# Minibinder design against a Parvimonas GNAT-family acetyltransferase

Target sequence: MIKLLTLEEIKNKKYEIAKIYKEVFKTDDSTADFLVTRIDESLGLNIIICGAFEEEKLIGFVYGVDFLKENWWAMQIDEKLPKGTDWYKNTFELNELAVLEKYQSKGYGKELMKCLIENFKGDKILLSTKKFENEKVINFYHKLGFKDLINPFEYPNGEYETSIVLYLNK

Starting binder: GKKTAEEIVEGFAKEFEKNVKKIEKLSAEKIIRFAVYFIDYHYKVADENPDAKEEIEGYIEEVEERIEELVEEAEKREAEQ

Computed backbone of the complex, before any changes:
Amino acid sequence: MIKLLTLEEIKNKKYEIAKIYKEVFKTDDSTADFLVTRIDESLGLNIIICGAFEEEKLIGFVYGVDFLKENWWAMQIDEKLPKGTDWYKNTFELNELAVLEKYQSKGYGKELMKCLIENFKGDKILLSTKKFENEKVINFYHKLGFKDLINPFEYPNGEYETSIVLYLNK
Amino acid sequence: GKKTAEEIVEGFAKEFEKNVKKIEKLSAEKIIRFAVYFIDYHYKVADENPDAKEEIEGYIEEVEERIEELVEEAEKREAEQ
Repeated sequence: MIKLLTLEEIKNKKYEIAKIYKEVFKTDDSTADFLVTRIDESLGLNIIICGAFEEEKLIGFVYGVDFLKENWWAMQIDEKLPKGTDWYKNTFELNELAVLEKYQSKGYGKELMKCLIENFKGDKILLSTKKFENEKVINFYHKLGFKDLINPFEYPNGEYETSIVLYLNK
Repeated sequence: GKKTAEEIVEGFAKEFEKNVKKIEKLSAEKIIRFAVYFIDYHYKVADENPDAKEEIEGYIEEVEERIEELVEEAEKREAEQ
């Protein structure tokens, strides 16, 4: 089952979301615990969280927020955004998509994305993902209608993986 | 070329100081909002750089303390209006 979470459900499930994040991305406790803080501080950004459930257990999620010029990620990509579009109008950023390994390749990722796309306020979604050795994920987004926007994209100081920024127009 | 822990933290510190200049006059809410995504990125950098992880996370703590100061200053400005 796929469900758009209410604000109350987000507050009640944020630790479970962080646990899924940790397992899927194999992060340290510090990184996963900080996702709880990110969710809390994003509640005022028209946050959308969709959950995937198997027998009432949360097994996957997707979340995003408004893409705002003063936000850190917007500042990183701003210079590279193509001119001629107001990217700060009616635009959402997808922050995380995760499905527990046991439940991957069963359509949950696609259904989570459909839930996000159907429910966010706006007409554009931006995201970034790893560029190299990541063809399956990039193809997944392409099949959903996302297109390349900035390719390649390098985060500050070359300290993180080379990425690609993708966008979807509704 | 793999960077040393010191080089990664130096780059992190330079990026933070540039961003402080951009955010220090914003509302408390906007400073916090910026900071959580900035810090999240650097936790991800730490996970990708295990040899530098402790040093990066140590600097994250310094950033958090500085953000608290910026937020307190913003709250003071807001209360005076």

All structures and binding outcomes here are computed predictions, and none comes from an assay.

## Step 1: G11->L

Once G11->L is introduced, the predicted interaction with the target weakens. The glycine, in the binder's first helix, makes a backbone hydrogen bond to target N157. Leucine rests against N157 instead, and binder K3 also loses its bond to that residue. A bulky side chain may keep this target loop from approaching closely. The starting design remains the current lead.

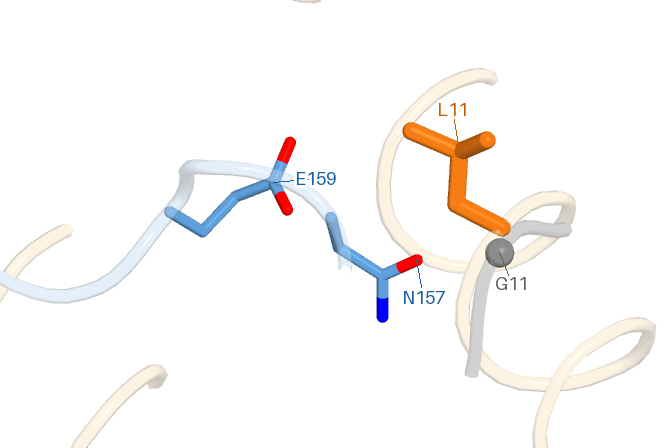
G11->L beside target N157 and E159, with the old side chain in gray, the new one in orange and target residues in blue. Dashes in these pictures mark polar contacts in a single prediction; the text follows the consensus of the predictions, so the two can differ.

## Step 2: Y41->F

Y41->F: essentially no change in predicted binding. In the binder's second helix, either ring lies against target W72, Y155 and Y160, suggesting that the hydroxyl adds little. The replacement is not kept.

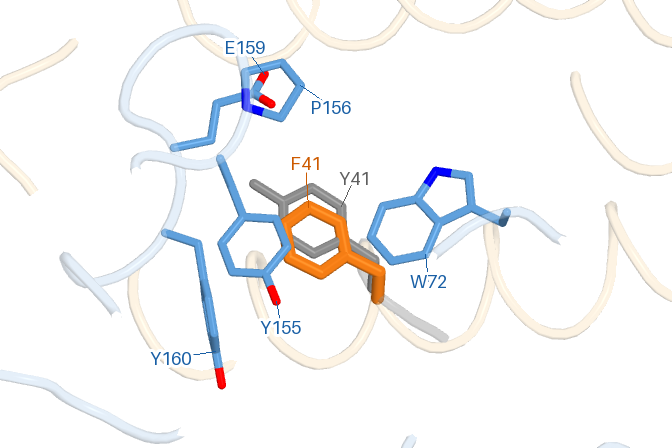
Y41->F among target W72, Y155, P156, E159 and Y160.

## Step 3: I8->N/K30->Y

When I8->N/K30->Y is applied, modelled binding weakens sharply. In the current lead, I8 in the first helix touches target E159, and K30 in the second touches target E70. The variant cannot be placed reliably on the target, so there are no new contacts to explain the drop or assign it to either replacement. Both are discarded.

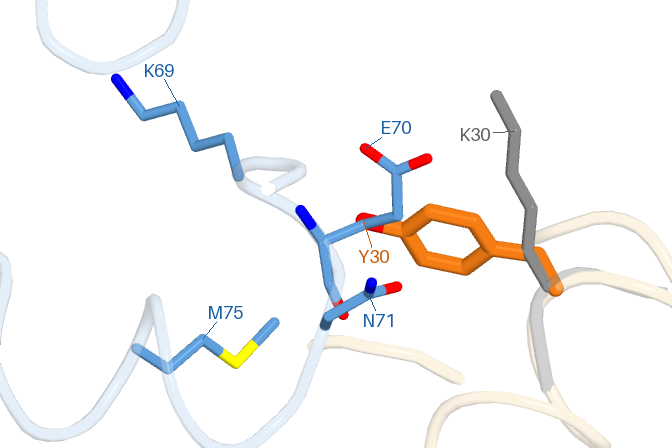
K30->Y overlaid on the earlier design's pose, near target K69, E70, N71 and M75.

## Step 4: Y43->W

Given Y43->W, the binder is expected to bind about as well as before. Tryptophan covers the same target helix residues as tyrosine: S30, T31 and F34. The larger ring seems to fit without finding anything more to grip, and the current lead stands.

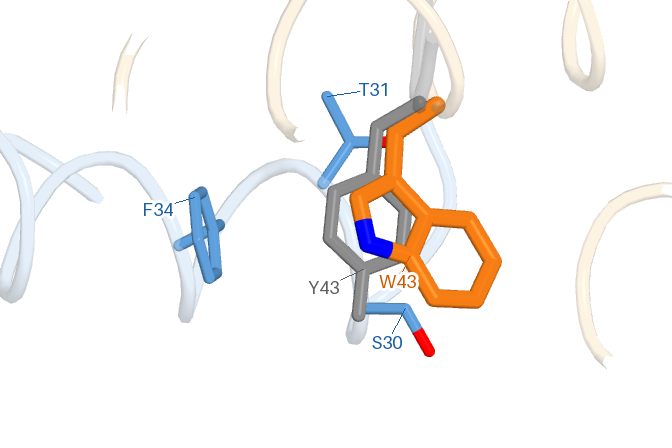
Y43->W against target S30, T31 and F34.

## Step 5: E7->T/E48->G

The call for E7->T/E48->G is that predicted binding is flat. Binder position 7 has no lasting target contact in either form. Glycine at 48 gives up contact with target Y160 but also removes a negative charge near target E161, and these effects may cancel. Neither replacement is kept.

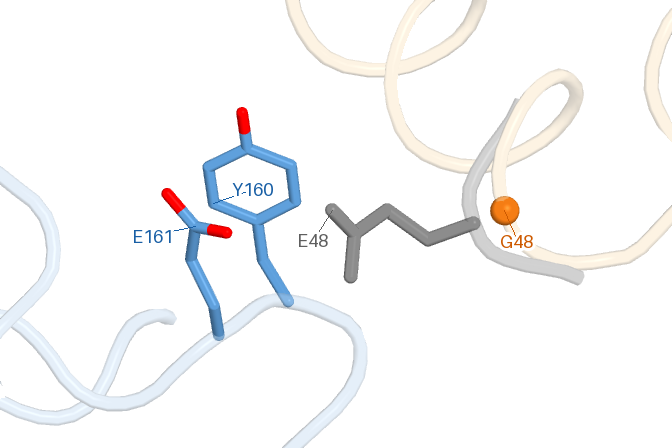
E48->G near target Y160 and E161.

## Step 6: K22->R/Y37->I/E57->D

The computed effect of K22->R/Y37->I/E57->D is strongly unfavorable for binding. Arginine at 22 keeps the contact with target M75, while aspartate at 57 no longer sits near the like-charged target D28. The largest change is at 37, in the second helix. Tyrosine lies against target R38, W72 and N95 and hydrogen-bonds to S42 and N95, whereas isoleucine only touches N71 and W72. Leaving this partly polar site without a hydrogen-bonding side chain is a plausible cause, though it is not isolated. All three are dropped.

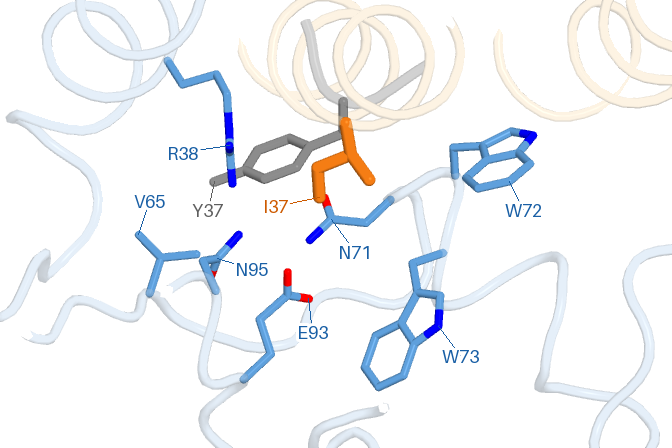
Y37->I among target R38, V65, N71, W72, W73, E93 and N95.

## Step 7: N49->R

With N49->R in place, the predicted interaction strengthens. The asparagine, in the loop after the binder's second helix, only grazes target E159. Arginine is longer and positively charged, and forms a salt bridge with it. That pairing probably drives the gain, although a few contacts elsewhere also shift. This design becomes the current lead.

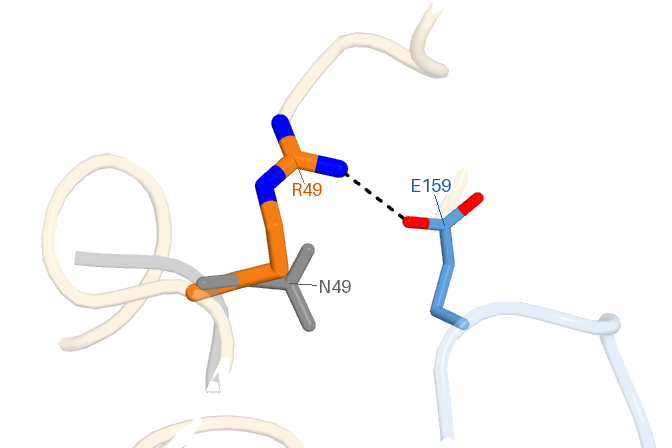
N49->R beside target E159.

## Step 8: K30->R/I32->N/Y41->V

K30->R/I32->N/Y41->V: a much worse binder, by prediction. Arginine at 30 preserves the salt bridge to target E70, but asparagine at 32 nearly loses isoleucine's contact with target E41. Valine at 41 still touches target W72 and Y160 and picks up E159, yet loses Y155 and P156, including a backbone hydrogen bond that tyrosine makes to P156 in the current lead. Poorer nonpolar packing at 32, 41 or both may be responsible. The current lead is unchanged.

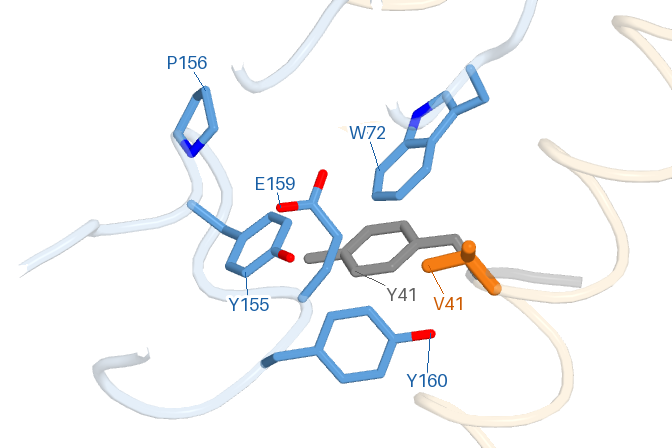
Y41->V among target W72, Y155, P156, E159 and Y160.

## Step 9: F34->H/V45->S

When F34->H/V45->S is applied, the model expects binding to weaken. Histidine at 34 retains phenylalanine's contacts with target W72 and M75 and adds hydrogen bonds to the backbone of E70 and W72. Serine at 45 loses valine's contact with target Y160 and only brushes E159. Both replacements make the second helix more polar, and the new bonds may not repay the loss of hydrophobic surface. Neither is kept.

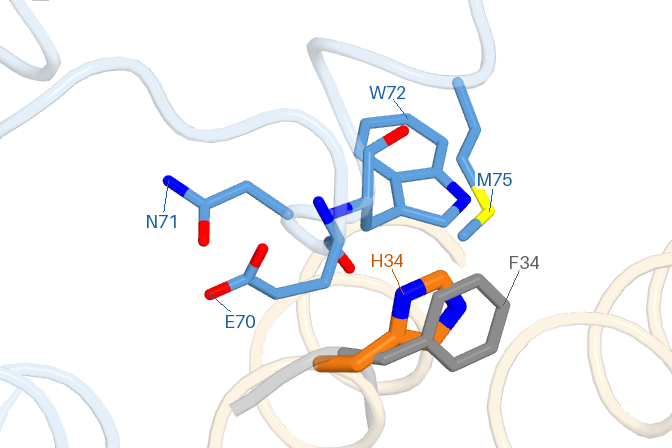
F34->H beside target E70, N71, W72 and M75.

## Step 10: F38->L/E48->R

If the binder is given F38->L/E48->R, it is predicted to bind the target better. Leucine at 38 sits against target W72, as phenylalanine does. Arginine at 48 keeps the contact with target Y160, turns the repulsion from E161 into a salt bridge and hydrogen-bonds to the backbone of E159. The charge reversal is the likelier contributor, though neither replacement is tested alone. Both enter the current lead.

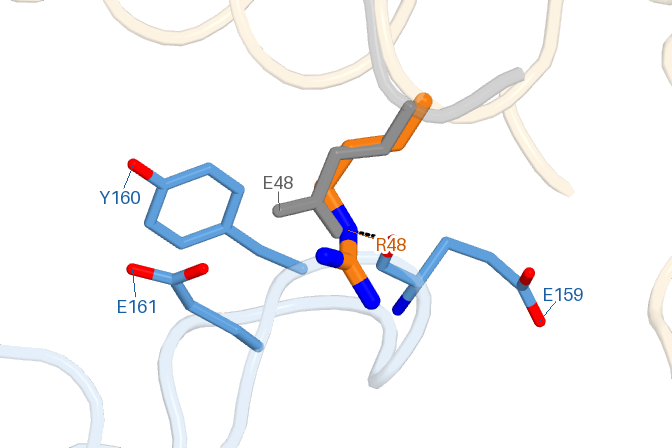
E48->R beside target E159, Y160 and E161.

## Step 11: Y41->F

For Y41->F on this newer background, computed binding is flat. The ring stays against target W72, Y155 and Y160, while the hydrogen bond to the P156 backbone disappears at no evident cost. As in step 2, the ring appears to matter more than its hydroxyl. The current lead keeps tyrosine.

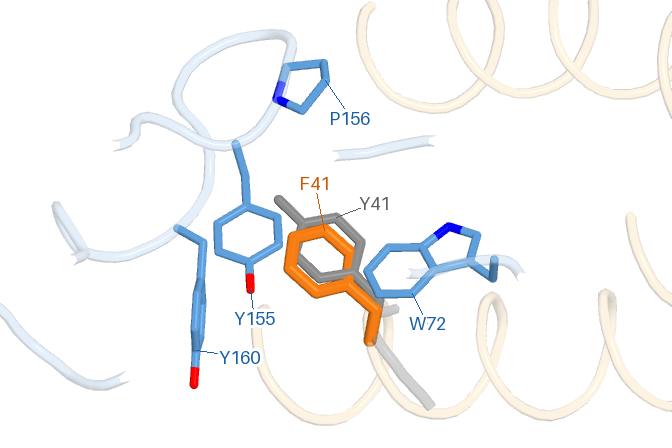
Y41->F among target W72, Y155, P156 and Y160.

## Step 12: K3->R

The predicted effect of K3->R is neutral for binding. Near the binder's N-terminus, both basic residues hydrogen-bond to the backbone of target N157 and touch E159. Arginine's extra contact with N157 brings no clear benefit, so lysine stays.

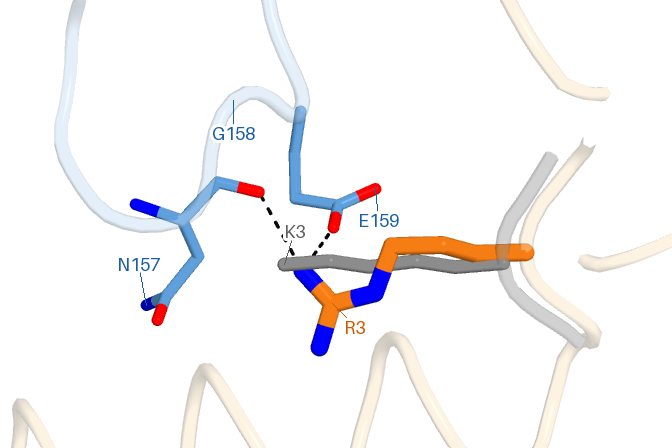
K3->R beside target N157, G158 and E159.

## Step 13: F34->Y

Once F34->Y is introduced, the modelled interaction persists essentially unaltered. Tyrosine covers target W72 and M75 just as phenylalanine does, and its hydroxyl finds no hydrogen-bond partner on the target. The replacement is not carried forward.

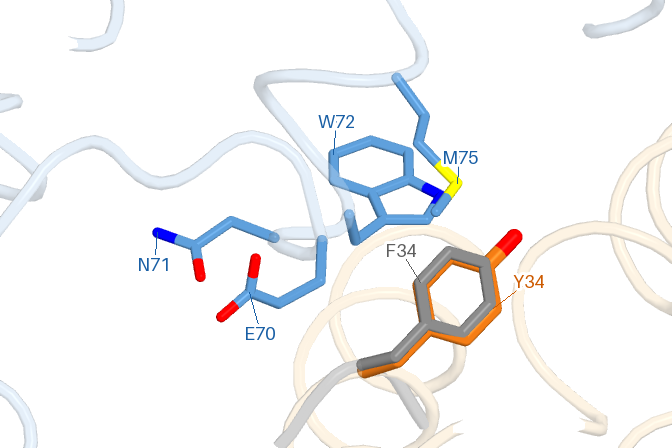
F34->Y beside target E70, N71, W72 and M75.

## Step 14: E57->Q

E57->Q: no real change in expected binding. From the binder's third helix, either side chain hydrogen-bonds to target S30, so the charge seems dispensable. The current lead keeps glutamate.

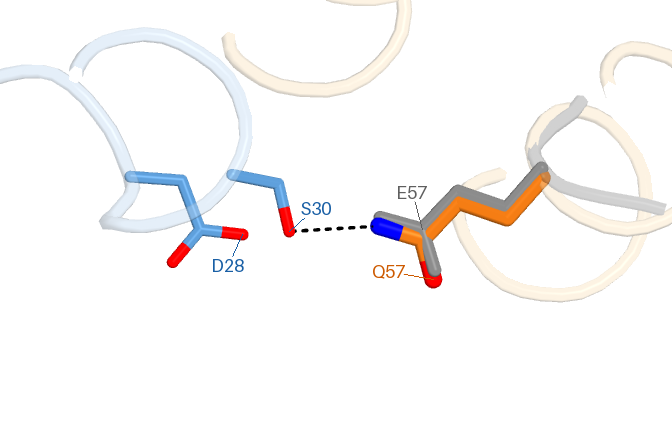
E57->Q near target D28 and S30.

## Step 15: N19->E/Y37->Q/Y41->F

When N19->E/Y37->Q/Y41->F is applied, predicted binding strengthens. Asparagine at 19, in the first helix, only skims target M75, whereas glutamate hydrogen-bonds to target W72 and Q76. Glutamine at 37 gives up tyrosine's bonds to target S42 and N95, but bonds to E93 and the backbone of W72 and W73, a network that isoleucine's side chain could not supply in step 6. Phenylalanine at 41 lies against target W72, Y155, P156 and Y160 without the bond to P156.

Since Y41->F alone is neutral twice, the gain probably comes from the new polar contacts at 19, 37 or both. All three replacements are kept.

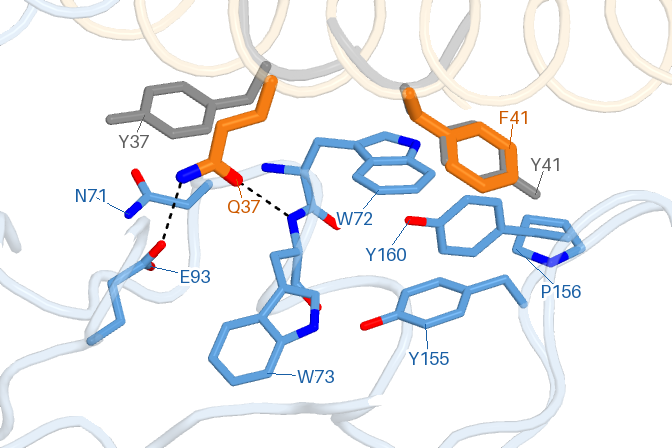
Y37->Q/Y41->F among target N71, W72, W73, E93, Y155, P156 and Y160.

## The resulting design

The best design carries N19->E/Y37->Q/F38->L/Y41->F/E48->R/N49->R. It is predicted to bind far better than the starting binder, with a confidently modelled interface.

Final binder: GKKTAEEIVEGFAKEFEKEVKKIEKLSAEKIIRFAVQLIDFHYKVADRRPDAKEEIEGYIEEVEERIEELVEEAEKREAEQ

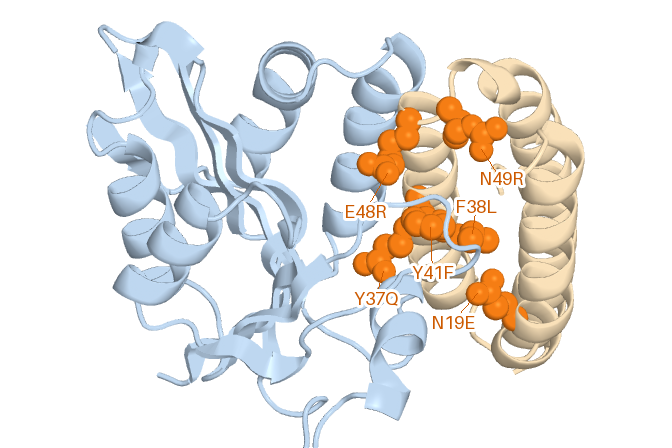
The final complex, with the target in pale blue, the binder in pale orange and side chains that differ from the start as orange spheres.

## What this target wants

The predictions favor a second helix that surrounds target W72 with largely nonpolar side chains: phenylalanine or tyrosine at binder positions 34 and 41, with leucine accepted at 38. Tyrosine or tryptophan at 43 covers target F34.

Hydrogen-bonding groups suit binder positions 19 and 37, with glutamate and glutamine in the best design. Positive charge is favored opposite the target's acidic loop, where binder R49 pairs with E159 and R48 with E161. Only the replacement at 49 shows its benefit in isolation. Retained salt bridges join binder K30, D40, K44 and K53 to target E70, R38, E96 and D28, respectively.

The predictions argue against bulk at binder position 11. More tentatively, since these replacements come in groups, they disfavor isoleucine at 37, valine at 41, polar residues in place of I32, F34 or V45, and the pair I8->N/K30->Y.